# Mutating a minibinder against a SUF system NifU family protein

The target is a SUF system NifU family Fe-S cluster assembly protein.

Target sequence: MDDFYREIILEHYKHPANRGSIPDATISHEEDNPLCGDRIRIDLLVKAEVVQDVKFSGQGCAISQASADMLTEEIKGKTLDEVRKLDKQFILIRVCN

Starting binder: MNAKKRMLLRLLLYFERFQRAFIEGLERNPEAARRAARRNFRRFYRFFRRFAARLGSEQARRLEEAARKMYEAVLAVDVKEFERANAEFLHSLI

This is the structural model for those sequences.
Amino acid sequence: MDDFYREIILEHYKHPANRGSIPDATISHEEDNPLCGDRIRIDLLVKAEVVQDVKFSGQGCAISQASADMLTEEIKGKTLDEVRKLDKQFILIRVCN
Amino acid sequence: MNAKKRMLLRLLLYFERFQRAFIEGLERNPEAARRAARRNFRRFYRFFRRFAARLGSEQARRLEEAARKMYEAVLAVDVKEFERANAEFLHSLI
Repeated sequence: MDDFYREIILEHYKHPANRGSIPDATISHEEDNPLCGDRIRIDLLVKAEVVQDVKFSGQGCAISQASADMLTEEIKGKTLDEVRKLDKQFILIRVCN
Repeated sequence: MNAKKRMLLRLLLYFERFQRAFIEGLERNPEAARRAARRNFRRFYRFFRRFAARLGSEQARRLEEAARKMYEAVLAVDVKEFERANAEFLHSLI
């Protein structure tokens, strides 16, 4: 029971759903992760204000990569307005404040 | 994505933003680091309390102690203690 969050992190780290890159992505953002000195990039393909596809890439510790994969899963299929509502302080996705 | 997974994601995003605020602030000066990190810690901690309310009491206690240490390290602008407390927080989470 106490390992529920560990299982989620390991699953997204070992079997990410959205690792990769998008050639000619509509929006790309890259940030260093201060925890591990990692560098994670998020690519979005946006059409009609909807996130049609999203990928993450780069290097990172298990937590950083799992976070990125979970984030991509959360935002795929959402409108840009919905993405902005998730957190005005999302540092991995900066879609024109 | 289920509610528990979404809660974990939000916690980690707030946590990462808090850490980045401190580290990036240090590139300017210690007071900038303290100010930015304190602001972002308040946002992280407000959400953390909701997150911790869903945990067993022992895990919640360990996470709360680590969070307190992180905040104290920010106030002291103590980078070594900040890094140690952050690692403690993550280890207590998993």

All structures and outcomes described here are computed predictions, not laboratory measurements.

## Binder helix 1 and neighboring helices

The binder mutant R10K+Y14M+L90M is predicted to destabilize the complex severely. In the starting design, binder Leu90 rests against target Leu35 and Ile63, Tyr14 grazes target Gln89, and Arg10 has no steady partner. The mutant cannot be placed reliably, so the cause is unclear.

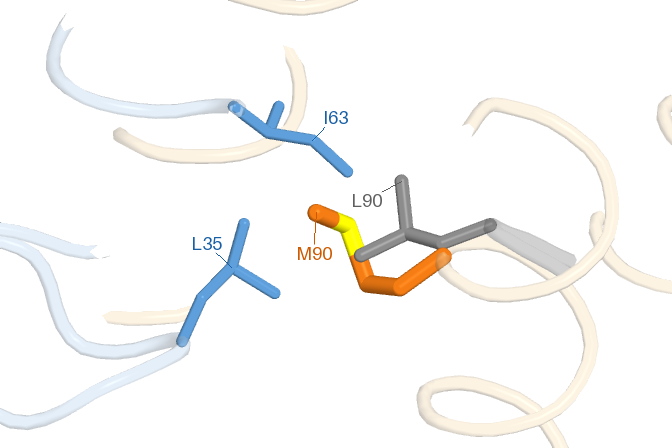
L90M near target Leu35 and Ile63, overlaid on the earlier pose, with the old side chain gray, the new one orange and target residues blue. Only one of the repeated predictions is pictured each time, with dashes for its possible hydrogen bonds; some don't hold up in repeat predictions, and the text doesn't count them.

With E16L+Q19E+L90Q, predicted affinity falls sharply. All three original residues touch target Leu35, and binder Gln19 also meets target Pro34. A new charge beside this nonpolar loop may be costly, but no dependable pose emerges to show it.

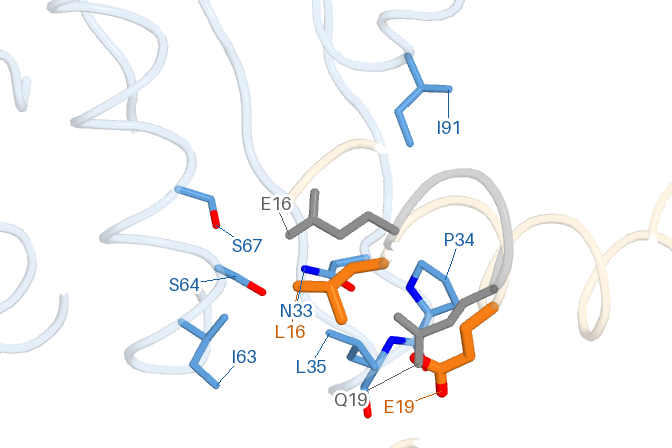
E16L and Q19E, overlaid on the earlier pose, near target Asn33, Pro34, Leu35 and Ile63.

K5F+R17Q is strongly disfavored by the calculation. Binder Lys5 makes a hydrogen bond to target His12 and a salt bridge to target Glu73, while binder Arg17 bonds to the backbone of target Gln89. Phenylalanine can make neither lysine interaction, a plausible reason why the binding mode becomes uncertain.

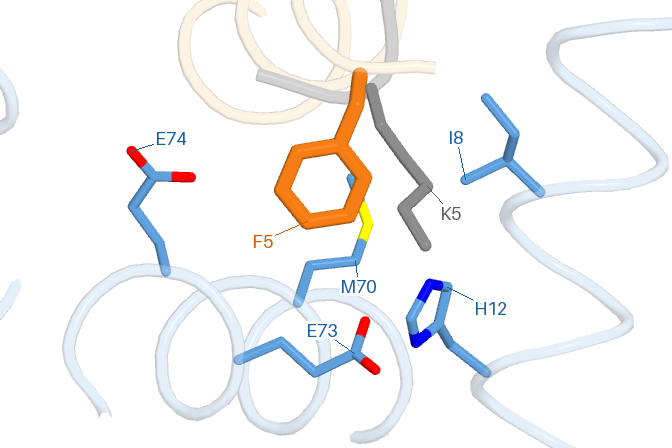
K5F with target Ile8, His12, Met70, Glu73 and Glu74.

L12A+F51A+N86F is expected to reduce affinity greatly. Binder Leu12 covers target Ile63 and binder Phe51 covers target Tyr5, whereas Asn86 makes no lasting contact. The mutant's placement is again unresolved, perhaps because two alanines remove too much hydrophobic surface. The starting sequence remains the working design.

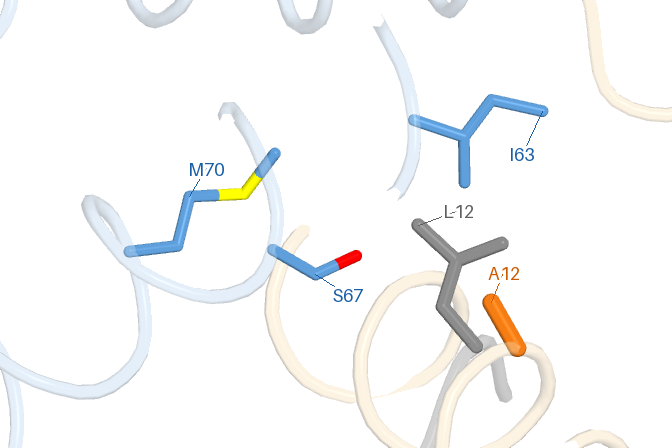
L12A with target Ile63, Ser67 and Met70.

## Around the target's Asn33–Leu35 loop

Predicted affinity increases with F15Y+E58R+L90D, which becomes the working design. Binder residues 15 and 90 both leave target Leu35, although Asp90 stays against target Ile63, and position 58 remains out of contact. Binder Ile23 and Phe82 take over at the target leucine, and binder Glu16 gains a hydrogen bond to target Ser67. Meanwhile, binder Arg17 loses its backbone bond, and Gln19 and Arg20 leave target Pro34. The benefit may come from this rearrangement, and no single mutation can be credited.

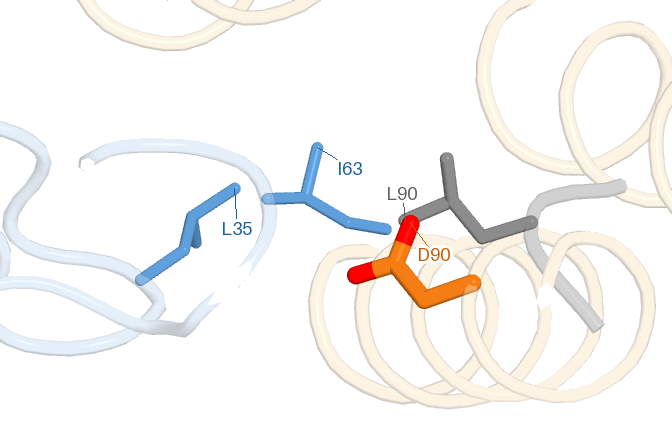
L90D with target Leu35 and Ile63.

E16L+I23M is predicted to stabilize the complex and is carried forward. Binder position 16 trades its bond to target Ser67 for a hydrophobic contact with target Ile63. Binder Met23 keeps target Pro34 and Leu35 but releases Asn33, which now hydrogen-bonds to binder Gln19. Binder Leu9 and Leu12 also reach target Ser67 and Ile9, respectively, suggesting that helix 1 sits more snugly. E16L appeared earlier in a disfavored mutant, so that loss probably reflects its companions or background.

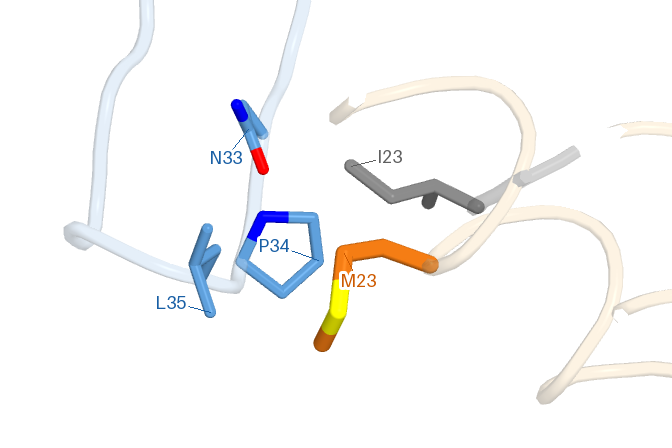
I23M with target Asn33, Pro34 and Leu35.

Predicted affinity drops steeply for K4F+R43L+Q59E. Binder Lys4 lies against target Phe4, Arg43 has no steady partner, and Gln59 only brushes target Asp2. A glutamate near that aspartate could be repelled, but the mutant has no trustworthy pose to support this.

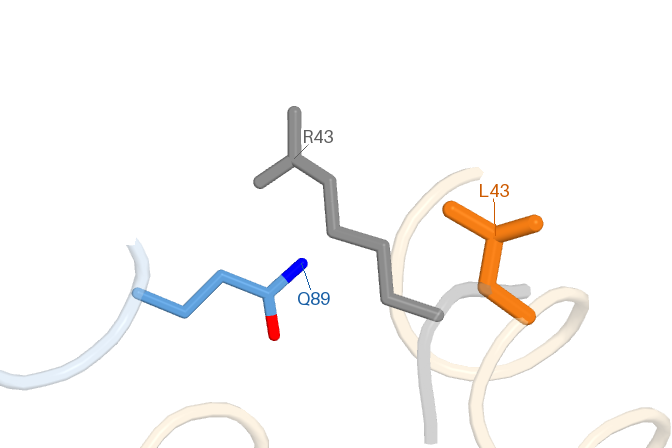
R43L near target Gln89, overlaid on the earlier pose.

R20F+M23I is disfavored by the calculation. Binder Phe20 still touches target Glu31 and Asn33 but cannot reproduce the arginine's salt bridge to Glu31. Binder Ile23 meets target Pro34 and Leu35, as methionine does. The missing charge pair is the clearest difference, though this mutant also undoes I23M.

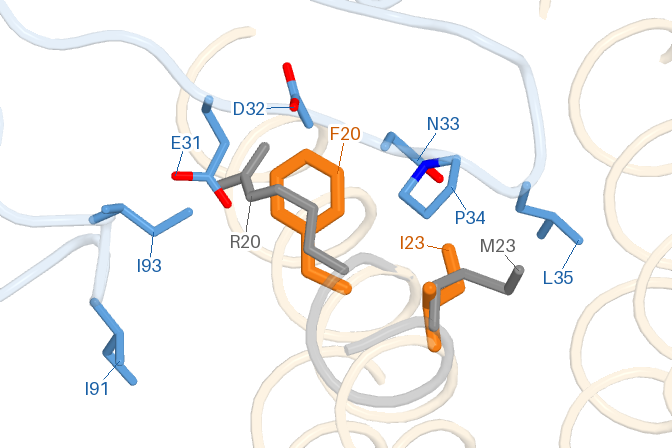
R20F and M23I with target Glu31, Asp32, Asn33, Pro34 and Leu35.

Q19M+L55E+N86P is expected to reduce affinity substantially. Binder position 19 loses both its hydrogen bond to target Asn33 and its contact with Leu35, and binder Glu55 abandons the ring of target Tyr5. Binder Pro86 still touches target Leu35, but proline may disturb helix 4. Any of these could contribute.

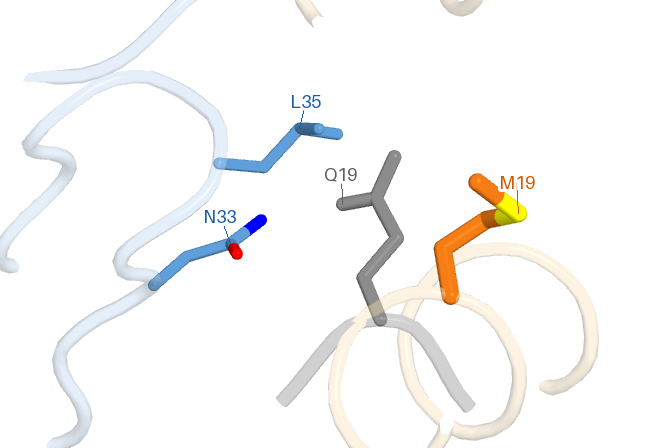
Q19M with target Asn33 and Leu35.

For L16V+F82M+E83W, predicted affinity decreases markedly. Binder Val16 no longer reaches target Ile63 and only skims Asn33, and binder Leu12 loses target Ile9. Binder positions 82 and 83 both retain target Leu35, with Trp83 adding a bond to its backbone. That addition apparently cannot offset the looser fit of helix 1.

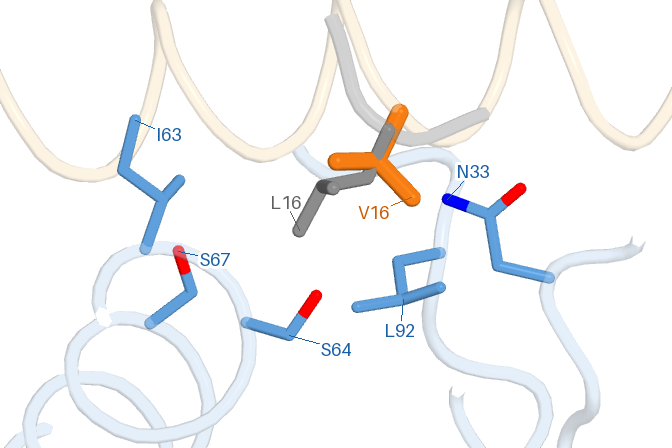
L16V with target Asn33, Ile63, Ser64 and Ser67.

## The target's N-terminal helix and adjoining surfaces

The calculation weighs heavily against N2F+L8Y. Binder Leu8 nestles among target Tyr5, Ile8, Ile9 and Met70, and tyrosine keeps the first three but loses Met70. Binder position 2 gives up a marginal contact with target Phe4. Because binder Met1, Leu9 and Leu12 also shed contacts, the bulkier ring at position 8 may displace the helix.

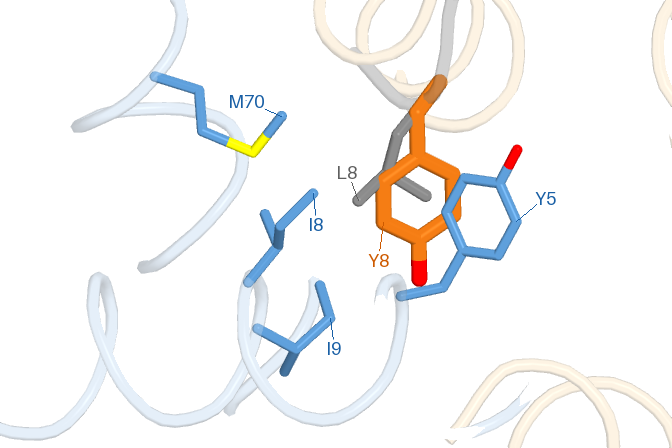
L8Y with target Tyr5, Ile8, Ile9 and Met70.

M23K+F51Y+I94L is predicted to destabilize the complex. Binder Lys23 holds target Leu35 but loses Pro34, while binder Tyr51 stays on target Tyr5. Like isoleucine, binder Leu94 touches target Ile9, Leu10 and Ile63, and it now makes a backbone hydrogen bond with target Arg6. A charge may suit the nonpolar loop poorly, although binder Arg20, Asn86 and Leu93 lose contacts too.

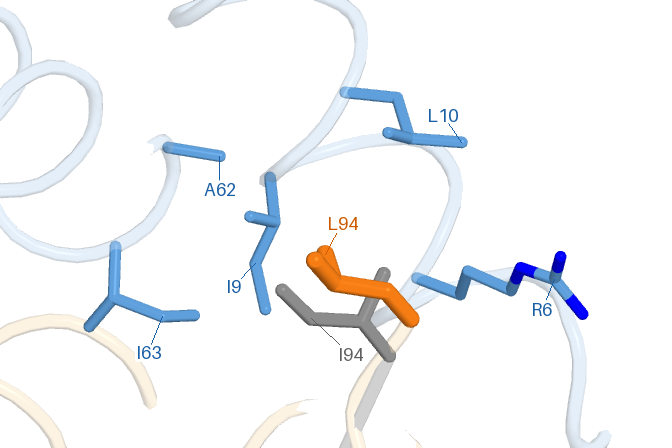
I94L with target Arg6, Ile9, Leu10, Ala62 and Ile63.

A large fall in predicted affinity accompanies M1E+R6K+R20P. Binder Met1 lies across target Met70, Glu73 and Glu74, and binder Arg6 and Arg20 form salt bridges with target Glu74 and Glu31, respectively. The mutant cannot be positioned with confidence. Its glutamate would face two like charges, and its proline would remove a salt bridge and could kink helix 1.

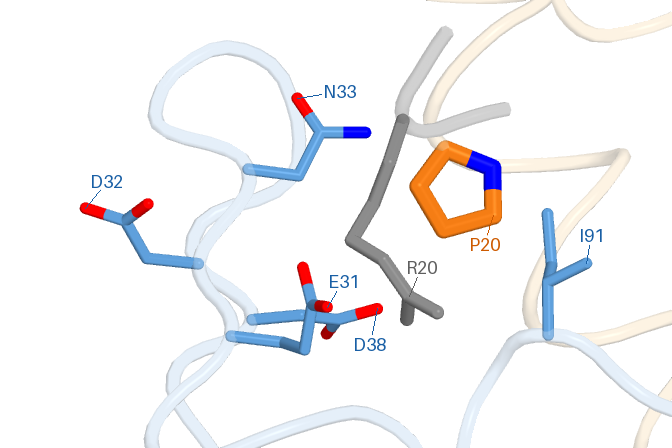
R20P with target Glu31, Asp32, Asn33, Asp38 and Ile91.

R10W+L16W+R43N is expected to reduce affinity. Binder position 10 touches target Phe90 both before and after, and position 43 stays out of contact. Binder Trp16 leaves target Ile63 for the polar target residues Glu31, Asp32, Asn33, Asp38 and Ser64, while binder Leu9 and Leu12 each lose a partner. Tryptophan thus touches more residues than leucine, but seems a poorer chemical match for them.

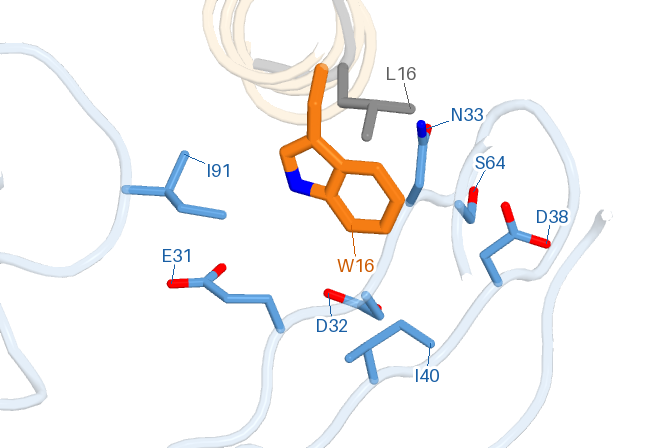
L16W with target Glu31, Asp32, Asn33, Asp38 and Ser64.

Predicted affinity rises with Y14Q+L55I+Q59F, and this mutant becomes the working design. Binder Gln14 lets go of target Gln89, and Ile55 preserves the contact with target Tyr5. Where glutamine hardly reached target Asp2, binder Phe59 lies against target Tyr5, Arg6 and Ile9. In helix 4, binder Phe89 gains target Ile63, while binder Asp90 shifts to target Cys61 and bonds to the backbone of Ala62. The new aromatic packing is an attractive explanation, but Q59F is not tested alone.

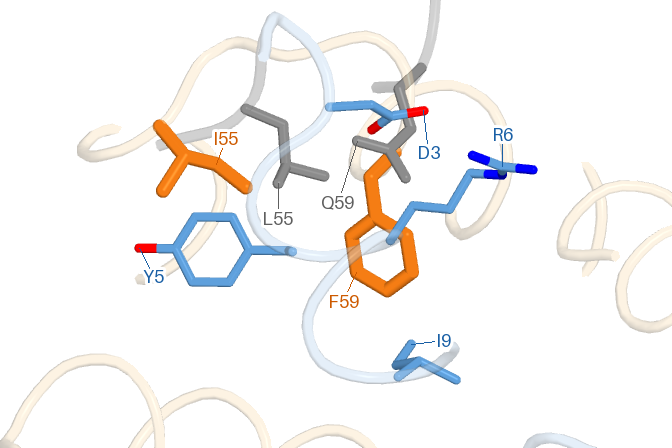
Q59F and L55I with target Asp3, Tyr5, Arg6 and Ile9, the old binder overlaid on the new pose.

R43L+L63K+E83K is predicted to destabilize the complex considerably and is not retained. Binder Leu43 makes no steady contact, Lys63 just reaches target Ile63, and Lys83 touches target Leu35 as glutamate did. Elsewhere some contacts form, while binder Leu8, Arg20 and Met23 lose target Ile9, Asn33 and Pro34, respectively. These shifts do not readily explain so large an effect.

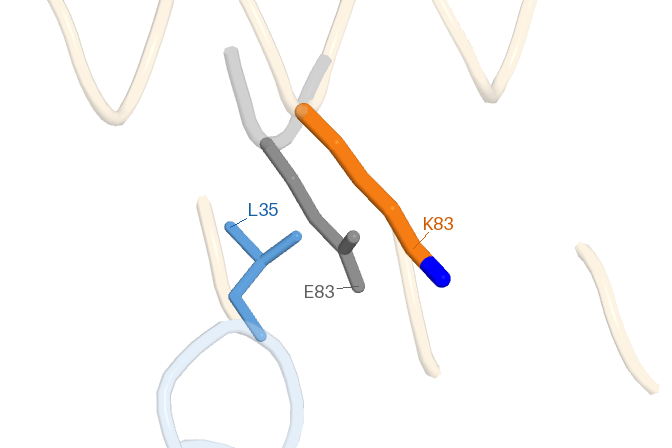
E83K with target Leu35.

## The complex as a whole

The best design combines F15Y+E58R+L90D, E16L+I23M and Y14Q+L55I+Q59F. Its modelled interface is confident, and its predicted affinity is far above that of the starting binder.

Final binder: MNAKKRMLLRLLLQYLRFQRAFMEGLERNPEAARRAARRNFRRFYRFFRRFAARIGSRFARRLEEAARKMYEAVLAVDVKEFERANAEFDHSLI

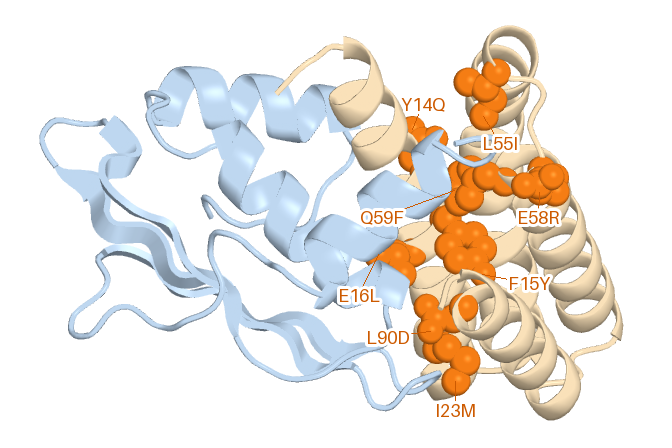
The final complex, with the target pale blue, the binder pale orange and side chains that differ from the start as orange spheres.

Because mutations come in groups, preferences at single positions are inferences. The predictions favor a row of leucines on binder helix 1, at positions 8, 9, 12 and 16, covering the hydrophobic surface around target Ile9, Ile63 and Met70. They also favor binder Phe51, Ile55 and Phe59 around target Tyr5, and a nonpolar residue such as binder Met23 over target Pro34 and Leu35.

Polar residues complete the modelled interface. Binder Lys5, Arg6 and Arg20 pair with target Glu73, Glu74 and Glu31, respectively. Binder Gln19 hydrogen-bonds to target Asn33, and binder Asp90 to the backbone of target Ala62 and Ile63.

The calculations disfavor mutants that shrink binder Leu12, Leu16 or Phe51, put bulky rings at positions 8 or 16, or remove the positive charge at 5 or 20. They likewise argue against prolines within the helices, charges at binder positions 23 or 55, and glutamate at positions 1 or 59, near the target's acidic residues.